# Editing a nanobody against the IF5A C-terminal domain

The target is a translation elongation factor IF5A C-terminal domain-containing protein from Amniota.

Target sequence: LGRKSTGRNEFTLICIQDGYLSLLTETGEVREDLKLPEGELGKEIEGKYNAGEDVQVSVMCAMSEEYAVAIKPCK

Starting nanobody, numbered sequentially along its chain: QVQLQESGGGLVQAGGSLRLSCAASGTIYSILGDGWYRQAPGKERELVASIYSGRYTGYADSVKGRFTISRDNAKNTVYLQMNSLKPEDTAVYYCAVRPRGSYRYYNYWDYWGQGTQVTVSS

This is the structural model for those sequences.
């Protein structure tokens, strides 16, 4: 359990607009400050969203930065 | 510009139910979501429930299982069904609307109602 890794947070993807993700927590809060990642992960996120699939996006905080690192199926 | 009007508040005994309504009028160009907040005297305003894209809901832990948010798009109205009410739920309840947009903030809401009082007696 190191100081430099603060963990992974899961958010429900509710919208992509202007290259940014609208991400919902279980408590009903939304953040819109994270960009769609570049590369294959971003293409996968956008592709599933455009296909109408419900997705969760894992966000990792590292070195005072936050970024999407994975997709999980929504339950 | 958007005008939000809450209704449905009042006095109810513990264990009772109320349904709050928030009717929106005016021009709403692109809505991401609707929310209900509450503020008791001397306390900070807190998010109670939210609904995004008409289907993704979220609830504060203190109300899960008791409160339900829903939206009627035809009436441009959002509802908060409050069951099993407790004295701790006593507060002014505000509705809020979040427009769609690329903002860099958590829990940003552009439009707010004036509030409706809910009082739960023991």
């Amino acid at each position: 359990l190191g100081r430099k890794s603060t963990g992974r947070n899961e958010f429900t993807l509710i919208c992509i607009q202007d290259g940014y993700l609208s991400l919902l927590t279980e408590t009903g809060e939304v953040r819109e400050d994270l960009k769609l990642p570049e590369g294959e992960l971003g293409k996968e996120i956008e592709g599933k969203y455009n296909a109408g699939e419900d997705v969760q996006v894992s966000v990792m905080c590292a070195m005072s930065e936050e970024y999407a690192v994975a997709i999980k199926p929504c339950k | 510009q958007v005008q939000l009007q809450e209704s449905g508040g009042g006095l109810v005994q513990a264990g009772g139910s109320l349904r709050l309504s928030c009717a929106a009028s005016g021009t709403i160009y692109s809505i991401l979501g609707d929310g209900w907040y509450r503020q008791a005297p001397g306390k900070e305003r807190e998010l109670v429930a939210s609904i995004y894209s008409g289907r993704y809901t979220g609830y504060a832990d203190s109300v899960k299982g008791r409160f339900t948010i829903s939206r009627d798009n035809a009436k441009n109205t959002v509802y908060l069904q409050m069951n099993s009410l407790k004295p701790e739920d006593t507060a002014v309840y505000y509705c809020a609307v979040r427009p769609r947009g690329s903002y860099r903030y958590y829990n940003y809401w552009d439009y707010w109602g004036q509030g409706t009082q809910v009082t739960v007696s023991s």

All structures and effects described here come from computation, and none has been measured by experiment.

## The CDR3 and CDR2 loops

Step 1 introduces S102G+Y103R into the binder's CDR3. Judged against the starting design, which is the first reference, the variant's predicted hold is about the same. The edits add flexibility and positive charge, but neither sequence settles into a reliable pose, so there are no contacts to compare. The reference stays.

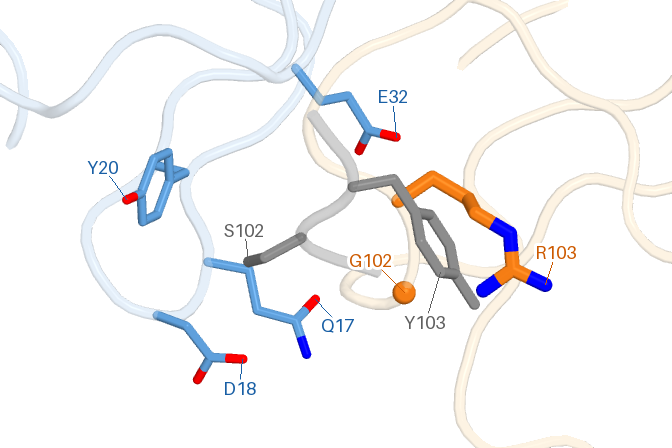
S102G+Y103R with target Q17, D18, Y20 and E32; in the close-ups, old side chains are gray, new ones orange and target residues blue. In every panel, a dashed line is a polar contact in that particular model; the text follows the consensus of the predictions, so the two can differ.

In step 2, Y52F+S53R in CDR2 makes predicted binding stronger, and a defined pose emerges. Binder F52 lies against target I14, L24 and V30, a nonpolar patch that plausibly suits a ring without tyrosine's hydroxyl. Binder R53 rests on target I14 and hydrogen-bonds to its backbone. Either edit could be responsible, and both pass into the new reference.

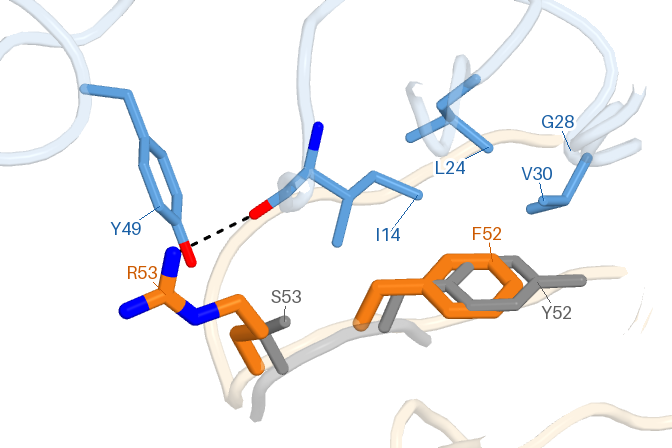
Y52F+S53R with target I14, L24, G28, V30 and Y49.

## The strands around target I14 and V30

Step 3 tests L32I+N107Y, which falls far below the reference in predicted binding. In the reference, CDR1 residue L32 only grazes target I14, C15, S22 and E32. CDR3 residue N107 sits against target E29 and makes a backbone-to-backbone hydrogen bond with V30. The variant has no dependable pose, perhaps because a bulky tyrosine disturbs that close pairing. Neither edit is kept.

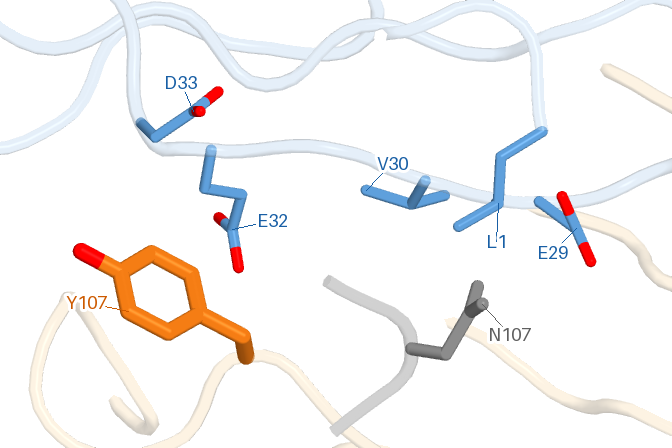
N107Y, laid onto the earlier design's pose, with target L1, E29, V30, E32 and D33.

Step 4 places R53S+G101L on the binder, and computed binding drops, with no clear pose remaining. Serine is probably too short to reproduce the packing and backbone bond of R53 at target I14. In CDR3, G101 hydrogen-bonds through its backbone to target Q17, possibly in a conformation that leucine resists. The reference is unchanged.

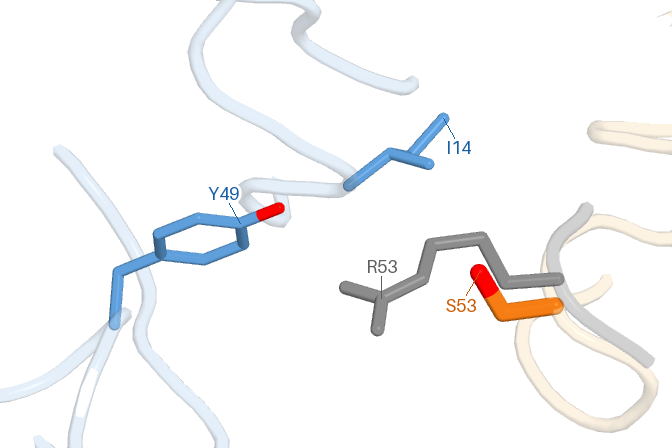
R53S with target I14 and Y49.

The binder in step 5 carries Y56R+S102D and is predicted to underperform the reference by a wide margin. CDR2 residue Y56 covers target T12, I14 and D54 and hydrogen-bonds to D54, while binder S102 has no lasting contact. Arginine could in principle pair with D54, yet the pose dissolves. Lost packing or added negative charge near an acidic surface may be the cause, and the pair is dropped.

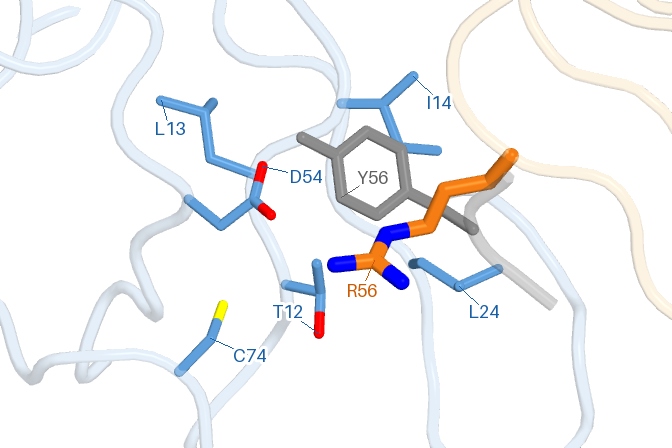
Y56R with target T12, L13, I14, L24, D54 and C74.

Step 6 brings L32M+R98A. Compared with the reference, the modelled hold is looser and the pose uncertain. Binder L32 makes only glancing contacts, whereas CDR3 residue R98 leans on target V30 and forms a salt bridge with E32. Alanine has neither the reach nor the charge for this, which makes it the likelier cause. Both edits are discarded.

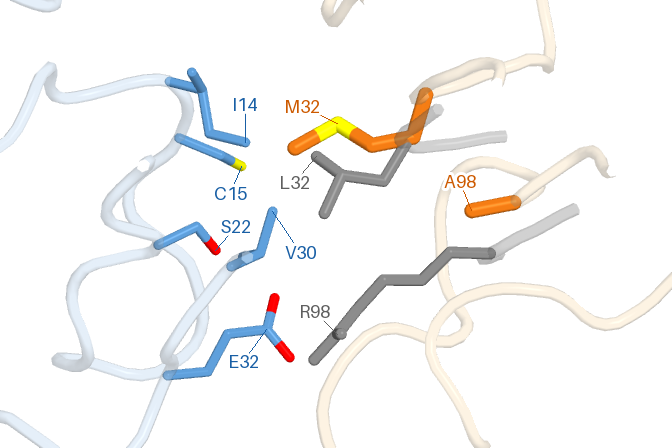
L32M+R98A with target I14, C15, S22, V30 and E32.

In step 7, F52L+Y56A makes predicted binding much weaker and leaves no settled pose. Two CDR2 rings go at once: F52 from target I14, L24 and V30, and Y56 from target T12, I14 and D54. The smaller replacements are nonpolar, but probably cover too little of this surface. The reference stands.

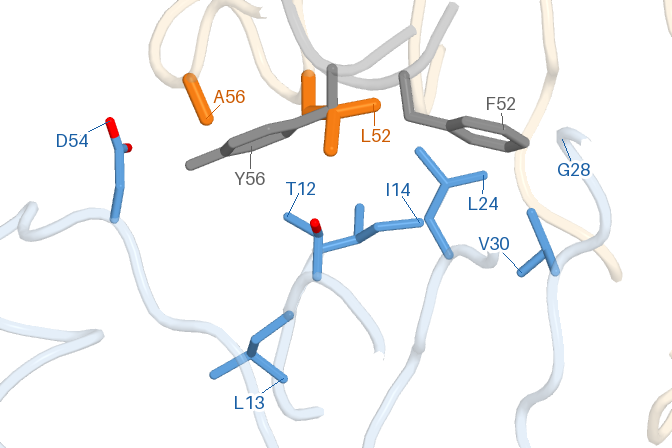
F52L+Y56A with target T12, L13, I14, L24, G28, V30 and D54.

Step 8 combines F52L+G101S, which again ranks far behind the reference in computed binding, without a reliable pose. Binder Y56 is intact this time, so its loss is not needed for such a decline. Leucine may fit the I14, L24 and V30 patch poorly, or serine may disturb the binder's backbone bond to target Q17. Neither is retained.

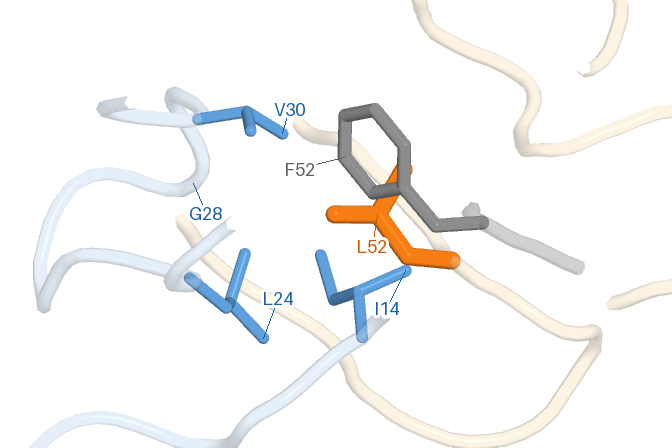
F52L with target I14, L24, G28 and V30.

Step 9 puts L32P+N107R on the binder, and predicted binding falls steeply as the pose is lost. Proline restricts the backbone and may reshape CDR1. Arginine looks like a partner for target E29, but its length may be hard to accommodate where N107 pairs with the backbone of target V30. The reference remains.

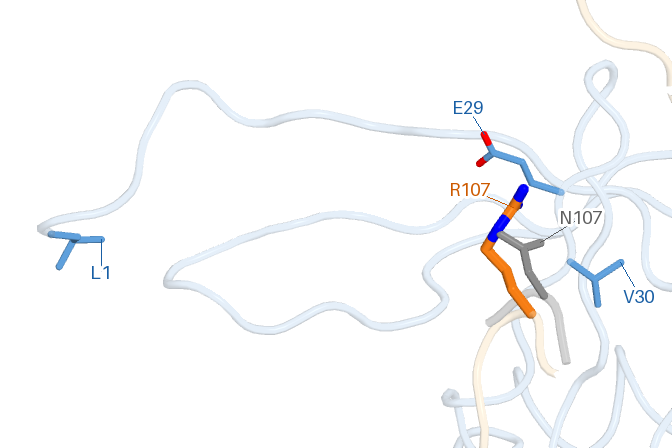
N107R with target L1, E29 and V30.

## CDR2 beside target G28 and D54

The step 10 binder, carrying S50D+R55H, is expected to bind far less well than the reference and has no trustworthy pose. Binder S50 nestles against target G28 and hydrogen-bonds to its backbone, while R55 forms a salt bridge with target D54. Aspartate cannot normally donate a hydrogen bond, and histidine is mostly uncharged, so both interactions may suffer. The edits are set aside.

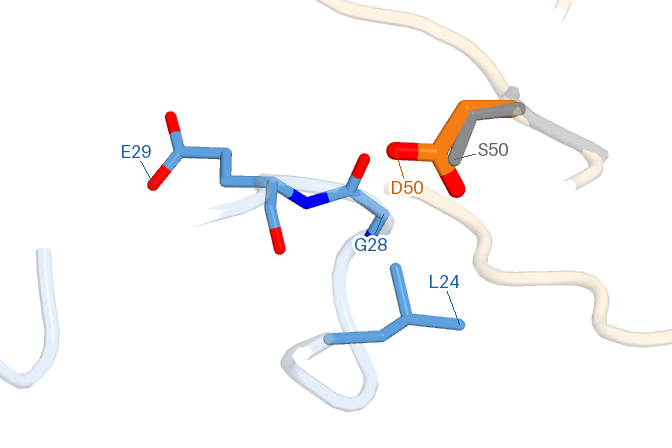
S50D, laid onto the earlier design's pose, with target L24, G28 and E29.

Step 11 introduces R55K+G58D. Against the reference, the predicted grip is looser, and the pose becomes unclear. Lysine preserves the charge that binder R55 offers target D54, though with different geometry. Binder G58 brushes target T25, E26, T27 and G28, where an aspartate could meet crowding and repulsion from E26. Neither edit carries forward.

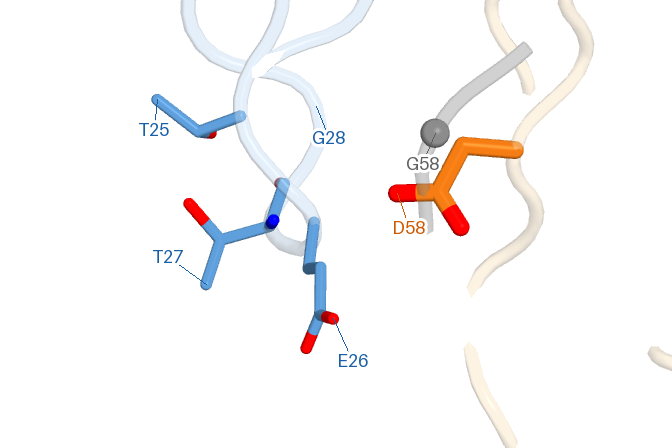
G58D with target T25, E26, T27 and G28.

## The target face from F11 to D33

In step 12, F52L+N107Y makes computed binding much weaker, with no stable placement. The pair alters both the binder ring on target I14, L24 and V30 and the asparagine beside target E29. Each edit has already appeared in a poorly ranked variant, but never alone, so their shares cannot be separated. The reference holds.

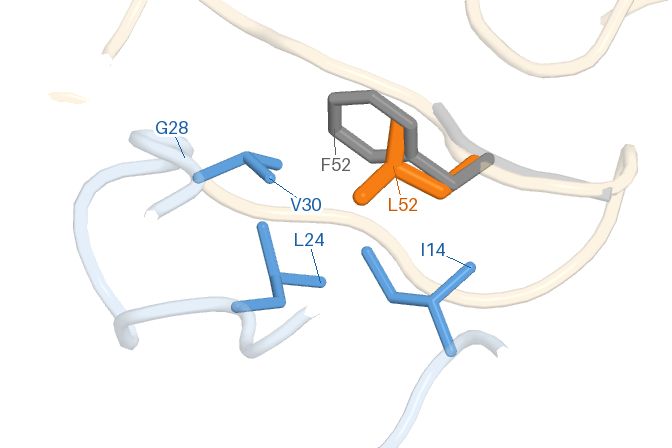
F52L, laid onto the earlier design's pose, with target I14, L24, G28 and V30.

Step 13 tests R98K+Y106W in CDR3, which far outperforms the reference in predicted binding. Binder K98 preserves the salt bridge with target E32 and the contact with V30, and now also packs against E32. Where Y106 touched target V30 and R31, W106 spreads across R3, F11, E29 and R31. Its larger ring plausibly suits both the phenylalanine and the long stems of the charged residues.

Binder R104 also gains a salt bridge with target D18. The benefit belongs to the pair of edits, and this variant becomes the reference.

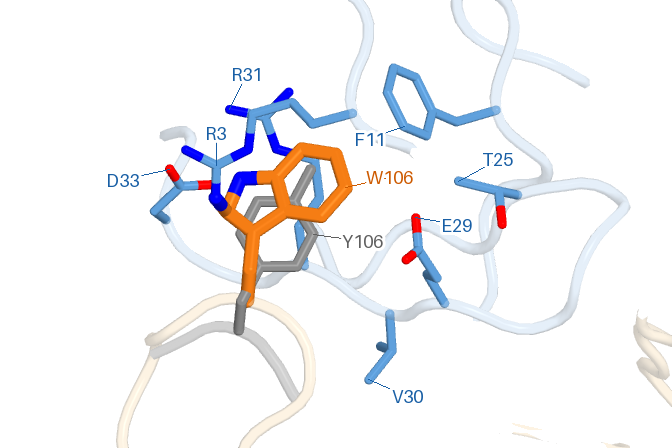
Y106W with target R3, F11, T25, E29, V30, R31 and D33.

Step 14 places G58L+R100E on the binder, and modelled binding drops sharply, leaving no defined pose. Binder G58 skims the target from L24 to G28, where leucine may not fit. CDR3 residue R100 only lightly touches target C15 and Q17, but reversing its charge could be costly on an acidic face. Both edits are dropped.

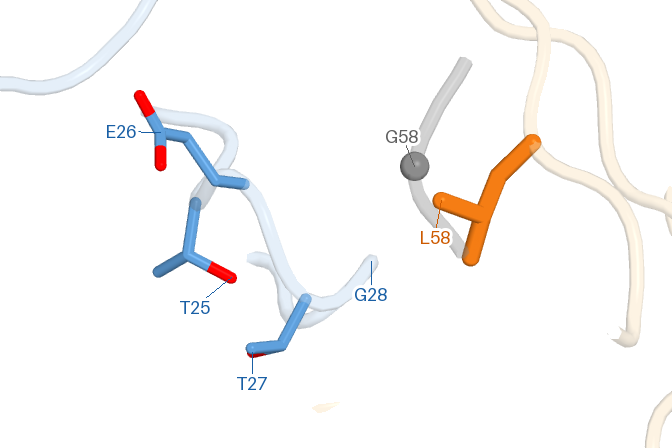
G58L with target T25, E26, T27 and G28.

## CDR2 over target T12, I14 and L24

In step 15 the binder carries Y56L+P99L and is predicted to outperform the reference. Binder L56 touches only target T12, giving up tyrosine's contact with I14 and its packing and hydrogen bond at D54. CDR3 position 99 makes no persistent contact before or after.

Elsewhere, binder L32 settles onto target I14 and C15, and R53 gains a salt bridge with target D54, while R104 loses its bridge to target D18 and its packing on E32. The gain may therefore come from a resettling of the loops, which either edit could allow. Both enter the new reference.

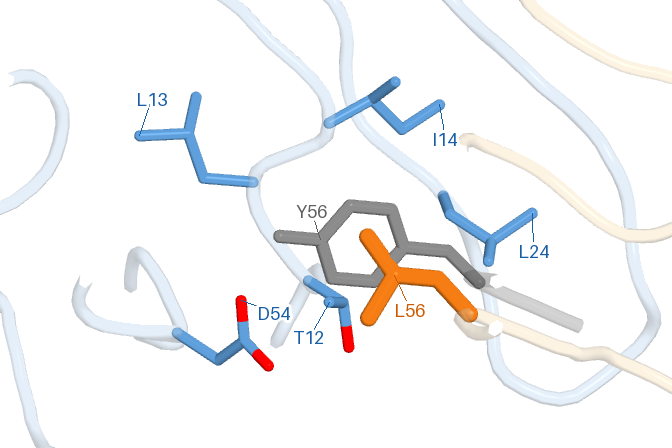
Y56L with target T12, L13, I14, L24 and D54.

Step 16 brings L56V+S102A. Judged against the reference, the predicted hold is much looser, although a pose survives. Binder V56 keeps the contact with target T12 and adds L24. Binder A102 rests on target D18, where serine had grazed Q17, Y20 and E32. These contacts do not explain the decline, and the reference stays.

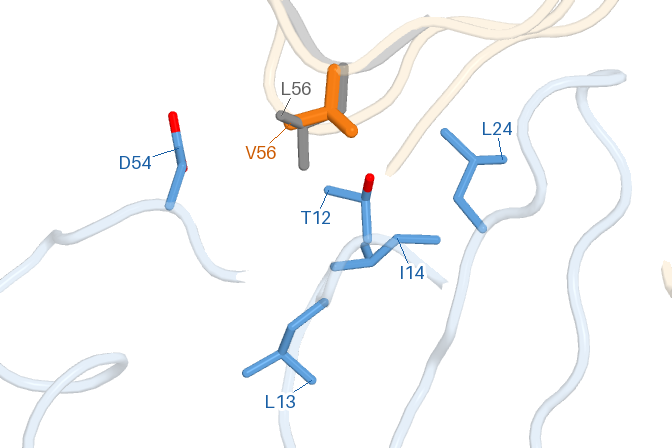
L56V with target T12, L13, I14, L24 and D54.

In step 17, F52D+R55K makes predicted binding far weaker, and no credible pose remains. Aspartate brings a charge to the nonpolar patch of target I14, L24 and V30, where shedding its water would probably be costly. Lysine again replaces the binder arginine paired with target D54, so its own effect stays unknown. Neither edit is kept.

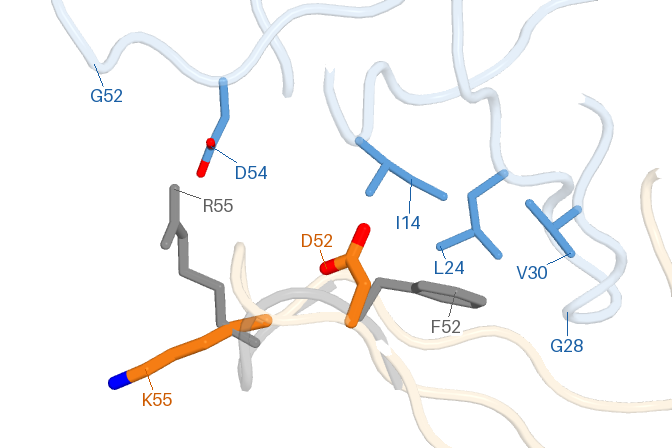
F52D+R55K, laid onto the earlier design's pose, with target I14, L24, G28, V30, G52 and D54.

## What the target asks of a binder

The best design comes from step 15 and carries Y52F+S53R+Y56L+R98K+P99L+Y106W. It is predicted to bind far better than the start, with moderate confidence in the modelled interface.

Final sequence: QVQLQESGGGLVQAGGSLRLSCAASGTIYSILGDGWYRQAPGKERELVASIFRGRLTGYADSVKGRFTISRDNAKNTVYLQMNSLKPEDTAVYYCAVKLRGSYRYWNYWDYWGQGTQVTVSS

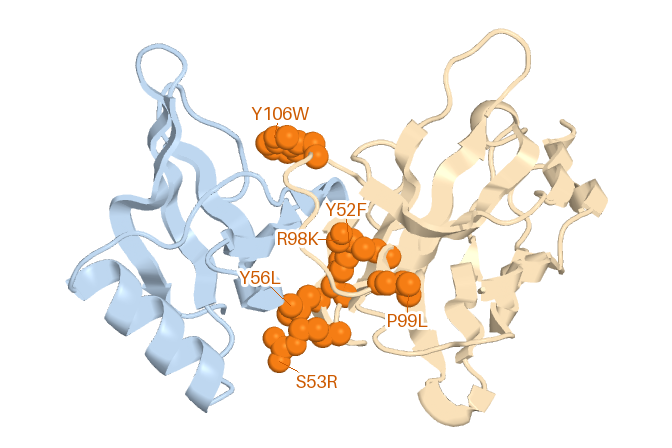
The final complex, with the target pale blue, the binder pale orange and side chains that differ from the start as orange spheres.

The predictions favor nonpolar cover for the target's strands: binder F52 on target I14, L24 and V30, binder L32 on I14 and C15, and binder L56 on T12. They also favor a broad aromatic side chain at binder 106, where tryptophan lies on target F11, E29 and R31 and hydrogen-bonds to D33. Around this cover, they favor positive charges, with binder R53 and R55 facing target D54 and binder K98 facing target E32.

Backbone hydrogen bonds help align the modelled complex. Binder Y59, Y105 and N107 pair main chain to main chain with target E26, E32 and V30, respectively, while binder G101 bonds to target Q17 and binder S50 to the backbone of target G28. The predictions favor keeping small residues at binder 50, 58 and 101, and asparagine at 107.

Every variant that adds an acidic residue, replaces F52 or R55, or enlarges G58, G101 or N107 has weaker predicted binding. Because edits always come in pairs, these are patterns to avoid, and the cost of each single substitution remains uncertain.